# Redesigning a minibinder against a Bacteroides head-tail connector protein

Our target was a head-tail connector protein from Bacteroides.

Target sequence: MSELRVVTLDELKAQMRVDFEDEDDIITLYGSAAEDAIIEGTHRTLDELKRMGYAEKNGGSQEGELFPDRLKLAILILAAHNYRNREPVASVAQNSVPYSLEVYCKPYRKLTDREV

Starting binder: HNLSKKEEEEIIKKRIIRYEKMMASGKLSKEEEKAIGEDIIKISEEHPELALFIVDAILTGFIIGEEKKEEEAKNN

Predicted structure:
């Protein structure tokens, strides 16, 4: 069963520009998959990311938990992308960021290393 | 205007990369970070074909930023 750990259903629906409830279950699935994909892509645990996000906003303090805002944005963009480009319903499946990003970002992955 | 679609796309991609490098630097005010985040959202809405590029840039910038912090910690 898919559960959201970082973003809310309302945030996902706002990103997708959806204002109806008929697809709440599938939108939650896309959101949960995007959360898994982004977290895996950082090679960190959710708890590590929350401490890192809190420390960033609080002078290095590790006393609280706050998921990094920039990674949350990535989750929302990815979820909306996959929702917009979804396969036929019978095969909504997979949750691997490396595969998904590899397929869509092939030879241009190194643009951050190229001159600007 | 004078730019092809490919050239316009490359200009936008370079802007996204520049934003993520600025965000990874740790030198931005909270107001500047918010403004950049809002512009990234606007770009993602106006150019849905760039969604995966933006996600990759954010992840790459996050990873590079963490590597810089680890290197600085070792040098202390």
């Amino acid at each position: 069963m898919s559960e959201l750990r970082v973003v809310t259903l309302d945030e996902l629906k706002a990103q997708m520009r959806v204002d109806f409830e008929d697809e709440d279950d599938i939108i939650t699935l896309y959101g949960s998959a995007a959360e898994d994909a982004i977290i895996e892509g950082t090679h960190r645990t959710l708890d590590e990311l929350k401490r890192m996000g809190y420390a960033e906003k609080n002078g290095g303090s590790q006393e609280g938990e706050l998921f990094p805002d920039r990674l949350k944005l990535a989750i929302l963009i990815l979820a909306a992308h996959n929702y917009r480009n979804r396969e036929p319903v019978a095969s909504v499946a997979q949750n691997s960021v490396p595969y998904s990003l590899e397929v869509y970002c092939k030879p241009y992955r190194k643009l951050t290393d190229r001159e600007v | 205007h004078n730019l092809s679609k490919k050239e316009e796309e490359e200009i936008i991609k370079k802007r996204i990369i520049r934003y993520e490098k600025m965000m990874a630097s740790g030198k931005l005010s909270k107001e500047e970070e918010k403004a950049i985040g809002e512009d990234i959202i606007k770009i993602s809405e106006e150019h849905p074909e760039l969604a995966l590029f933006i996600v990759d840039a954010i992840l790459t910038g996050f990873i590079i930023g963490e590597e810089k912090k680890e290197e600085e910690a070792k040098n202390n």

Every structure and binding outcome here was predicted by computation, and none was measured.

## Trial 1: I58V+L59E+E70Q

We began with I58V+L59E+E70Q. On the binder's third helix, I58 lay against target R70, L73 and A74, L59 touched target I38, and E70 formed a salt bridge with target R44.

Predicted association was strongly disfavored relative to the starting design, which remained the parent. No reliable pose emerged, so we could only guess that a charge replacing the greasy leucine was costly.

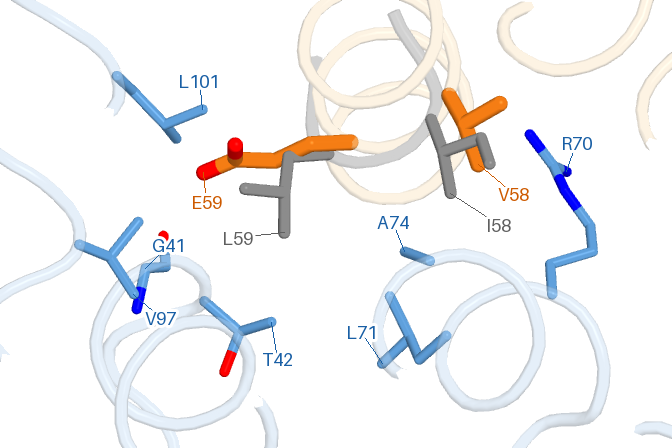
Binder L59E and I58V, overlaid on the earlier pose, with old side chains gray, new ones orange and target residues, including G41, T42 and A74, blue. The close-ups each come from a single predicted structure, whose polar contacts are dashed; the discussion ignores those that don't recur across predictions.

## Trial 2: E45Q+E49Q

Next came E45Q+E49Q. Binder E45, on the second helix, paired with target R17, while loop residue E49 had no steady partner.

This variant showed improved predicted binding and became the parent. Binder Q45 hydrogen-bonded to target R17 and the backbone of target Q15. An amide can both donate and accept hydrogen bonds, which may have suited this polar edge, though neither change was tested alone.

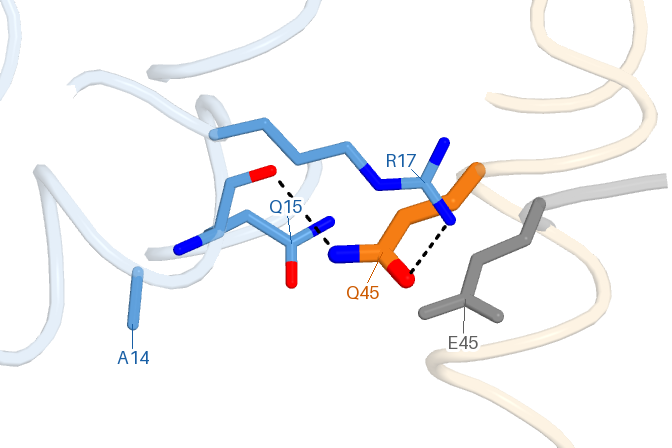
Binder E45Q beside target A14, Q15 and R17.

## Trial 3: M23Q+L59Y

Consider M23Q+L59Y. Binder M23, on the first helix, rested on target R70, and L59 on target I38.

This binder was expected to bind less avidly than the parent, and was dropped. Binder Q23 still touched target R70, while Y59 met target G41 and L101, hydrogen-bonding to the glycine's backbone. The pose shifted, suggesting that the ring fitted awkwardly.

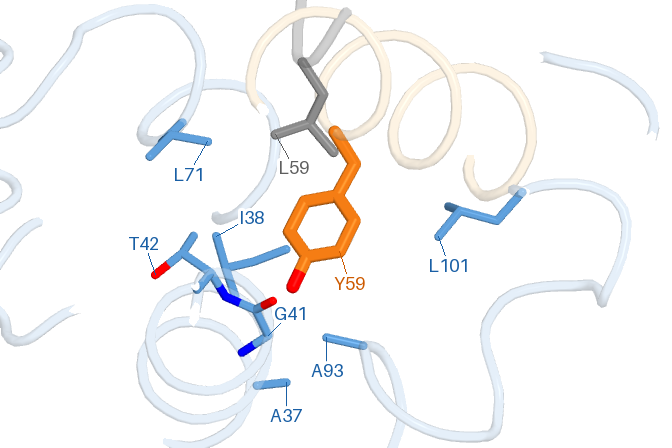
Binder L59Y among target I38, G41, T42 and L101.

## Trial 4: D56G+E66W

With D56G+E66W, we changed binder D56, which touched target C105 and Y108, and binder E66, which touched target M52.

The predicted verdict was steady, and the parent stayed. Binder G56 only grazed its neighbors, and W66 still lay on target M52. Perhaps neither original side chain was essential, or a loss offset a gain.

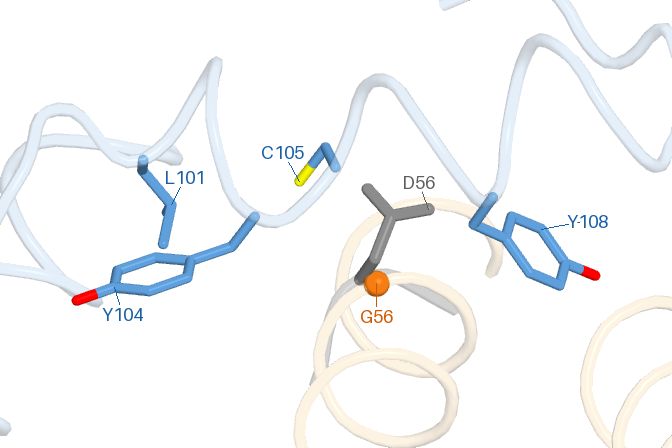
Binder D56G near target Y104, C105 and Y108.

## Trial 5: K13M+F53P+I63V

Then came K13M+F53P+I63V. Binder K13 had no lasting contact, F53 leaned on target Y108, and I63 brushed target G41.

Predicted binding strength grew, and all three changes carried forward. Binder M13 and P53 had no steady partners, but V63 settled on target T42 and F62 reached target P68. The third helix may have seated better, though we couldn't credit any single change.

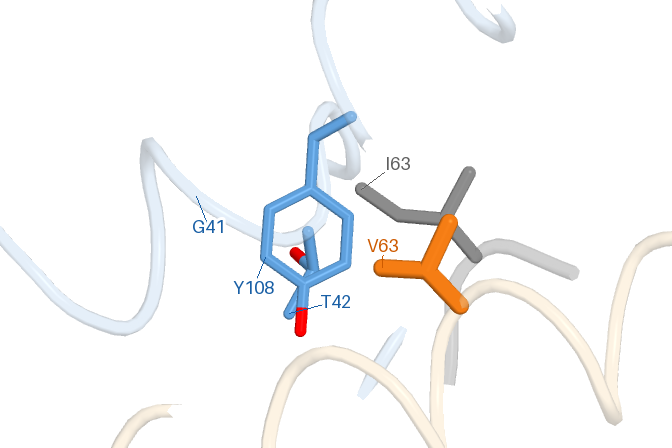
Binder I63V near target G41, T42 and Y108.

## Trial 6: L52Y+V55I

L52Y+V55I enlarged two third-helix residues. Binder L52 touched target H81, and V55 sat against target A74, I77 and L78.

Modelled association was disfavored relative to the parent, which we kept. Both new side chains touched more of the target, including L101, but binder L59 traded target G41 and T42 for I38. The added bulk may have disturbed the neighboring packing.

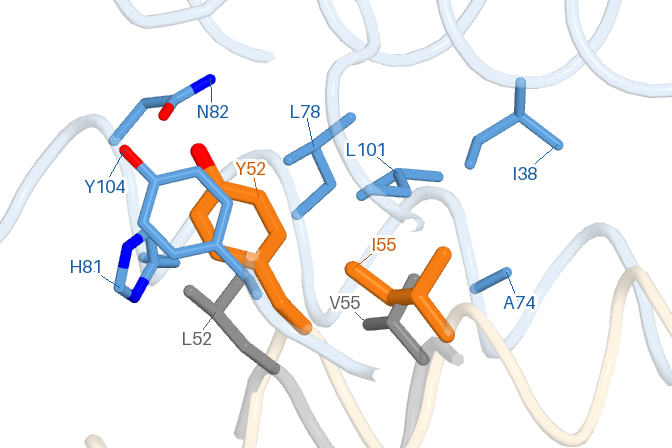
Binder L52Y and V55I among target A74, L78, H81 and L101.

## Trial 7: E20P+I64L

Now take E20P+I64L. Binder E20 packed against target R70 and formed a salt bridge with it, while I64 had no regular partner.

The variant showed reduced predicted binding and was set aside. Binder L64 found target V116, but P20 scarcely reached target R70. Losing the charge pair plausibly hurt, as might a proline within the first helix.

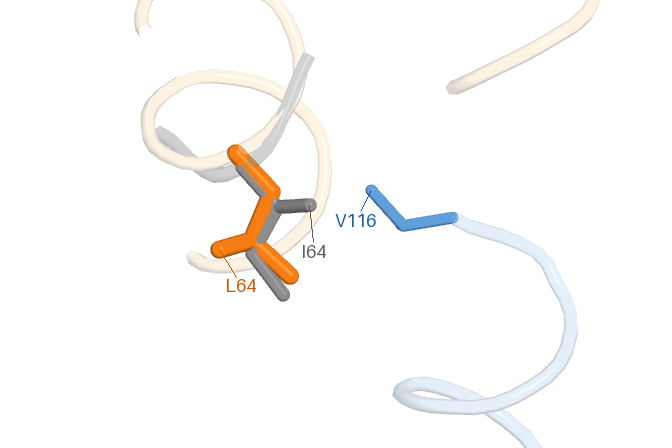
Binder I64L near target V116, with the old binder overlaid on the new pose.

## Trial 8: T60V+F62D

In T60V+F62D, binder T60 had no steady contact to begin with, whereas F62 nestled among target T42, L49, M52, P68, R70 and L71.

This binder was predicted to bind far less avidly, so the parent stood. Binder V60 stayed unengaged, D62 formed a salt bridge with target R70, and the pose moved. A charge pair was probably poor compensation for vacating a largely hydrophobic pocket.

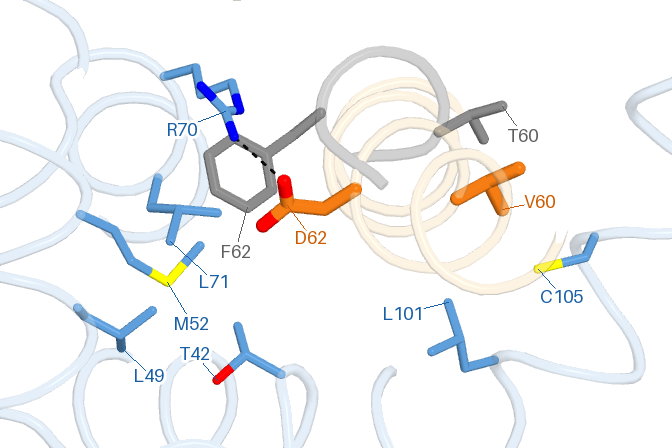
Binder F62D and T60V with target T42, L49, M52, R70 and L71.

## Trial 9: A24E+Q45L+F62V

What about A24E+Q45L+F62V? Binder A24 grazed target R70, Q45 hydrogen-bonded to target Q15 and R17, and F62 occupied its pocket.

The computed verdict was that binding worsened, and we kept the parent. Binder E24 found no partner, L45 touched target Q15 without hydrogen bonds, and V62 reached only target R70 and L71. Valine was hydrophobic, but probably too short.

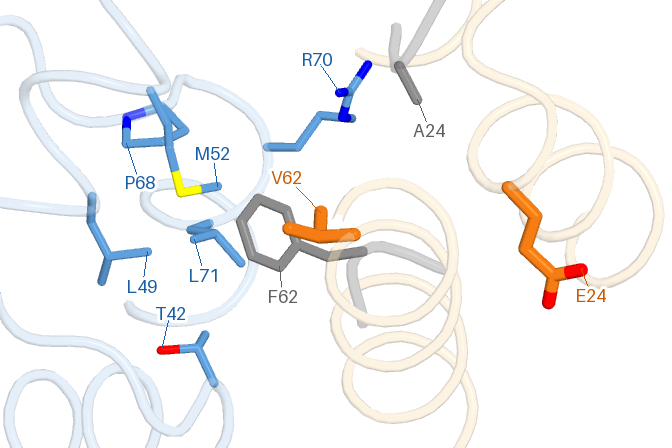
Binder F62V and A24E with target L49, M52, R70 and L71.

## Trial 10: V63I+E70R

V63I+E70R altered binder V63, which rested on target T42, and binder E70, which paired with target R44.

Predicted binding strength persisted, and the parent was unchanged. Binder I63 merely brushed target G41, and binder R70 put a positive charge near target R44. The contacts didn't explain this tolerance, but it suggested that neither valine nor the salt bridge was decisive.

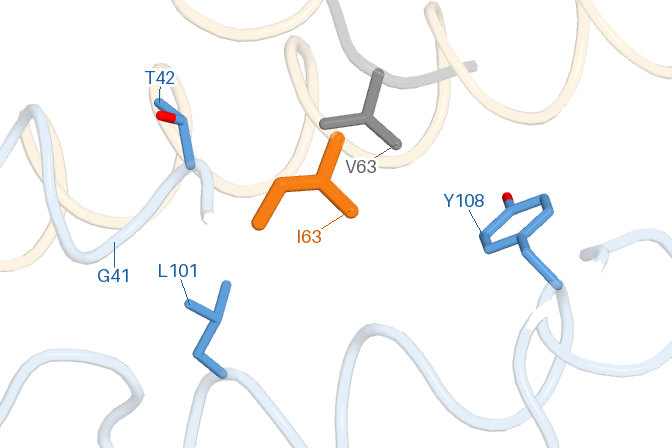
Binder V63I near target G41 and T42.

## Trial 11: I41N+P48Y+F62M

We turned to I41N+P48Y+F62M. Binder I41 touched target Q15, L73 and I77, loop residue P48 touched target R84, and F62 filled its pocket.

Predicted association was heavily disfavored, and the parent remained. The pose shifted, with binder N41 retaining only target L73, Y48 still on target R84, and M62 holding only target P68 and L71. Thinner hydrophobic packing on two helices was a likely cause.

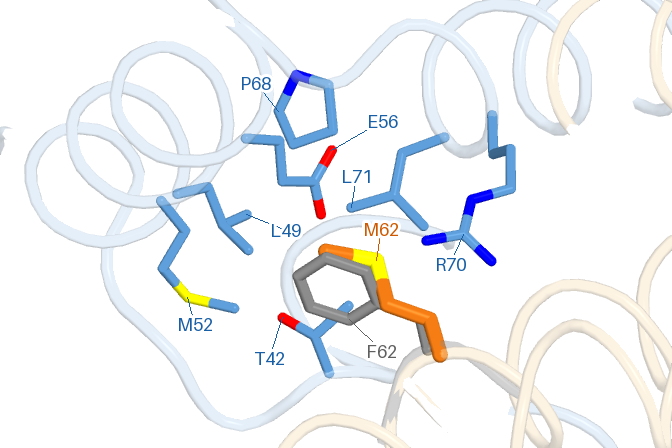
Binder F62M among target L49, M52, P68 and L71.

## Trial 12: E20K+A51I+L59N

For E20K+A51I+L59N, binder E20 started out paired with target R70, A51 against target H81, and L59 against target G41 and T42.

The variant showed sharply reduced predicted binding and was discarded. Binder K20 lost its partner, I51 added target I77, and N59 hydrogen-bonded to the backbone of target G41 but left T42. Reversing a charge and replacing leucine with a polar residue could both have cost something.

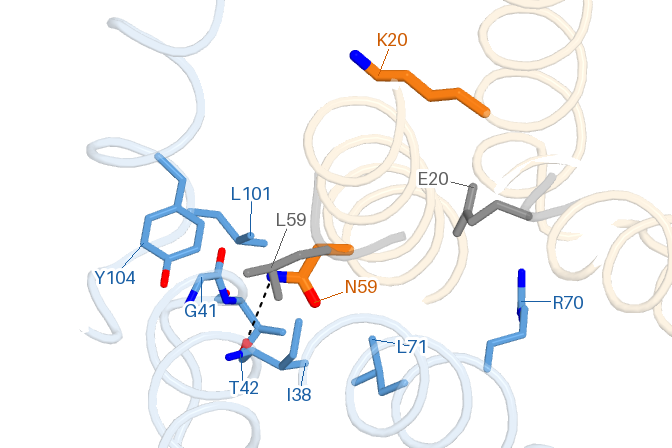
Binder L59N and E20K with target G41, T42 and R70.

## Trial 13: I41R+A51I+E70D

Next was I41R+A51I+E70D. Binder I41 lay on target Q15, L73 and I77, A51 on target H81, and E70 paired with target R44.

This binder was expected to bind less avidly, and the parent stayed. Binder R41 hydrogen-bonded to target Q15 but left I77, and D70 lost the salt bridge. Binder I51 reached target I77, while V55 lost target A74, I77 and L78. Both A51I variants loosened binder V55's packing, hinting at crowding.

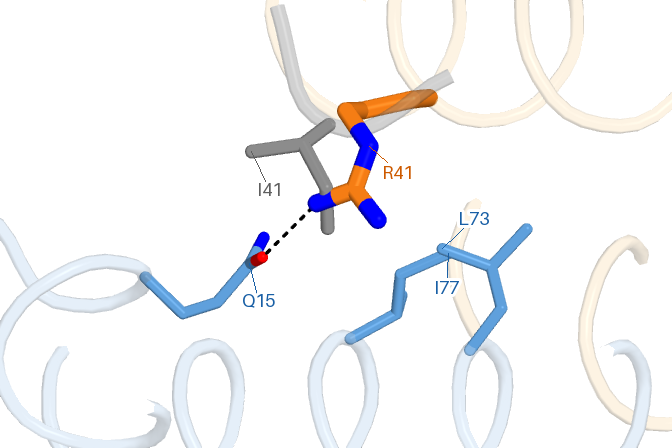
Binder I41R beside target Q15, L73 and I77.

## Trial 14: K21Q+G37L+I58L

In K21Q+G37L+I58L, binder K21 had no stable contact, G37 on the second helix hardly reached target L73, and I58 touched target R70 and A74.

The predicted verdict was improvement, giving us a new parent. Binder Q21 stayed free, L37 lay against target R70 and L73, and L58 against target L73 and A74. Together the leucines may have enclosed target L73 better, and leucine also favors a helix more than glycine does.

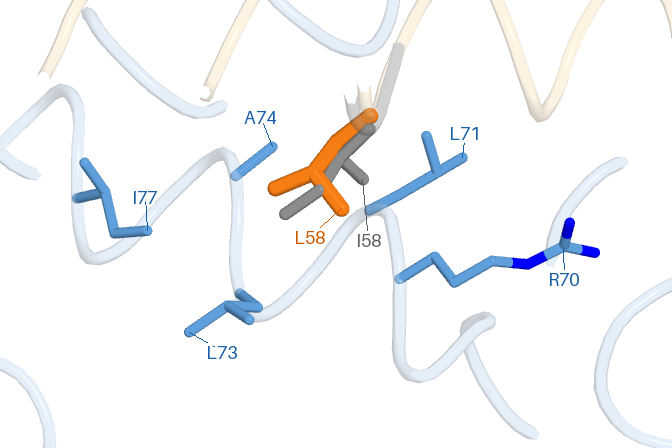
Binder I58L among target R70, L73 and A74.

## Trial 15: P48L+P53W+T60W

Then we had P48L+P53W+T60W. In this parent, binder P48 grazed target H81, P53 touched target Y108, and T60 hydrogen-bonded to target R109.

Predicted binding strength shrank greatly, so nothing carried forward. Binder L48 met target R84 and W53 kept target Y108, but W60 had no steady partner, and binder E33 lost target R70. The lost polar contacts may have contributed, though they hardly explained so large a drop.

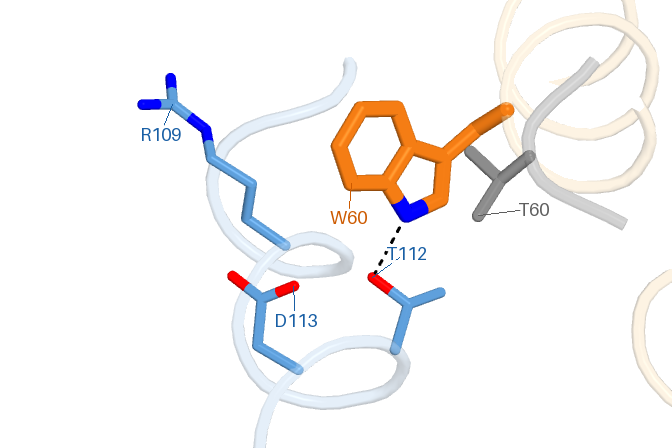
Binder T60W near target R109, T112 and D113.

## Trial 16: I41W+P53L+F62D

With I41W+P53L+F62D, the binder residues involved were I41 on target L73, P53 on target Y108, and F62 in its pocket.

Computed association was strongly disfavored, and we retained the parent. Binder W41 kept target L73 and hydrogen-bonded to target Q15, while L53 only brushed target L111. Binder D62 paired with target R70 but sat near the like-charged target E56. The pose moved again, plausibly because the pocket had lost its ring.

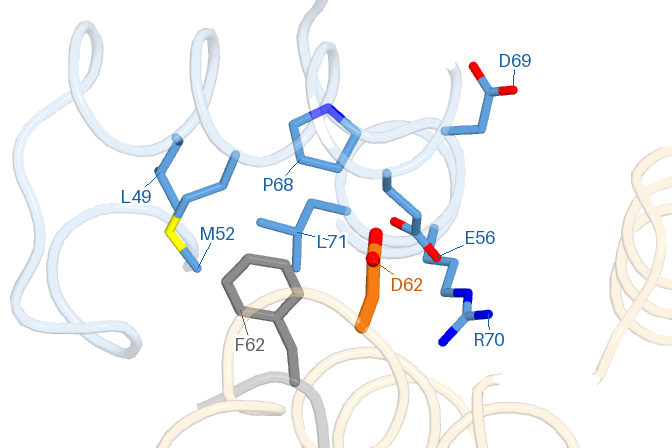
Binder F62D with target M52, E56, R70 and L71.

## Trial 17: L59E+F62M

Now consider L59E+F62M. Binder L59 covered target G41 and T42, and F62 touched target T42, L49, M52, P68 and L71.

The variant showed greatly reduced predicted binding, leaving the parent in place. Binder E59 kept the leucine's neighbors, while M62 lost target T42 and L49 and added target R70. Probably the charge was poorly accommodated, and flexible methionine couldn't replace a broad ring.

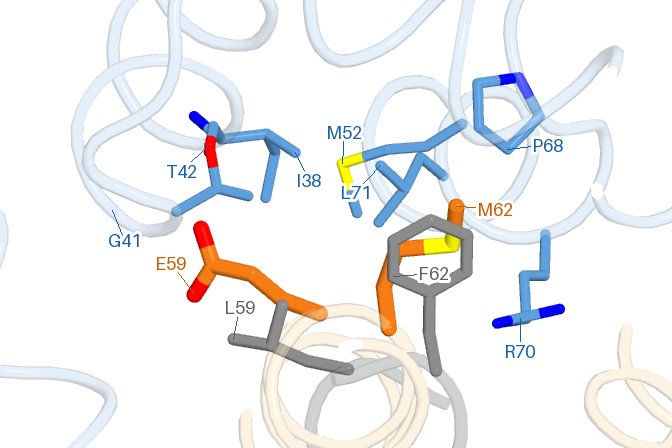
Binder F62M and L59E with target G41, T42, M52 and L71.

## The best design and what the target wants

The best design came from trial 14, carrying K13M+K21Q+G37L+E45Q+E49Q+F53P+I58L+I63V. It was predicted to bind far better than the starting binder, with a confidently modelled interface.

Final binder: HNLSKKEEEEIIMKRIIRYEQMMASGKLSKEEEKAILEDIIKISQEHPQLALPIVDALLTGFVIGEEKKEEEAKNN

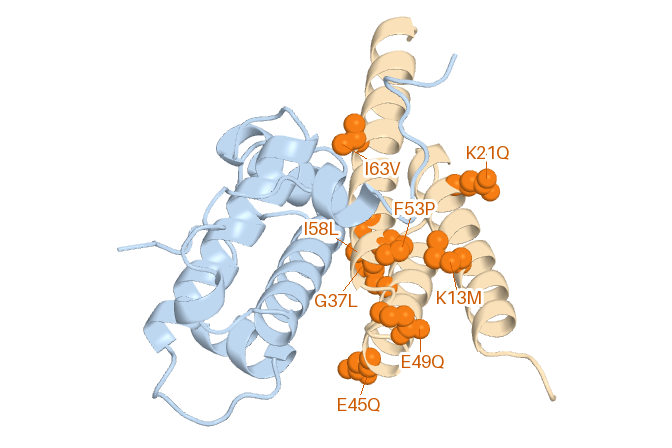
The whole final complex, with the target pale blue, the binder pale orange and side chains differing from the start as orange spheres.

So what did the predictions favor? Chiefly, a well-fitted hydrophobic face on the binder's third helix: F62 in the pocket around target L49, M52 and L71, L59 over target G41 and T42, and V55 against target A74, I77 and L78. Binder L37, I41 and L58 supplied aliphatic packing around target L73, while small A51 and medium-sized L52 suited target H81.

Around that core, the favored designs had glutamine at binder position 45, acidic residues near target R70, and, in the best design, a hydrogen bond from binder T60 to target R109. The salt bridge to target R44 appeared dispensable.

The predictions argued against replacing binder F62 with smaller, flexible or charged residues, putting polar groups at binder 41 or 59, and adding bulk around binder 51, 52 and 55. Since changes always came in combination, these remained inferences, but extra contacts alone did not guarantee better predicted binding.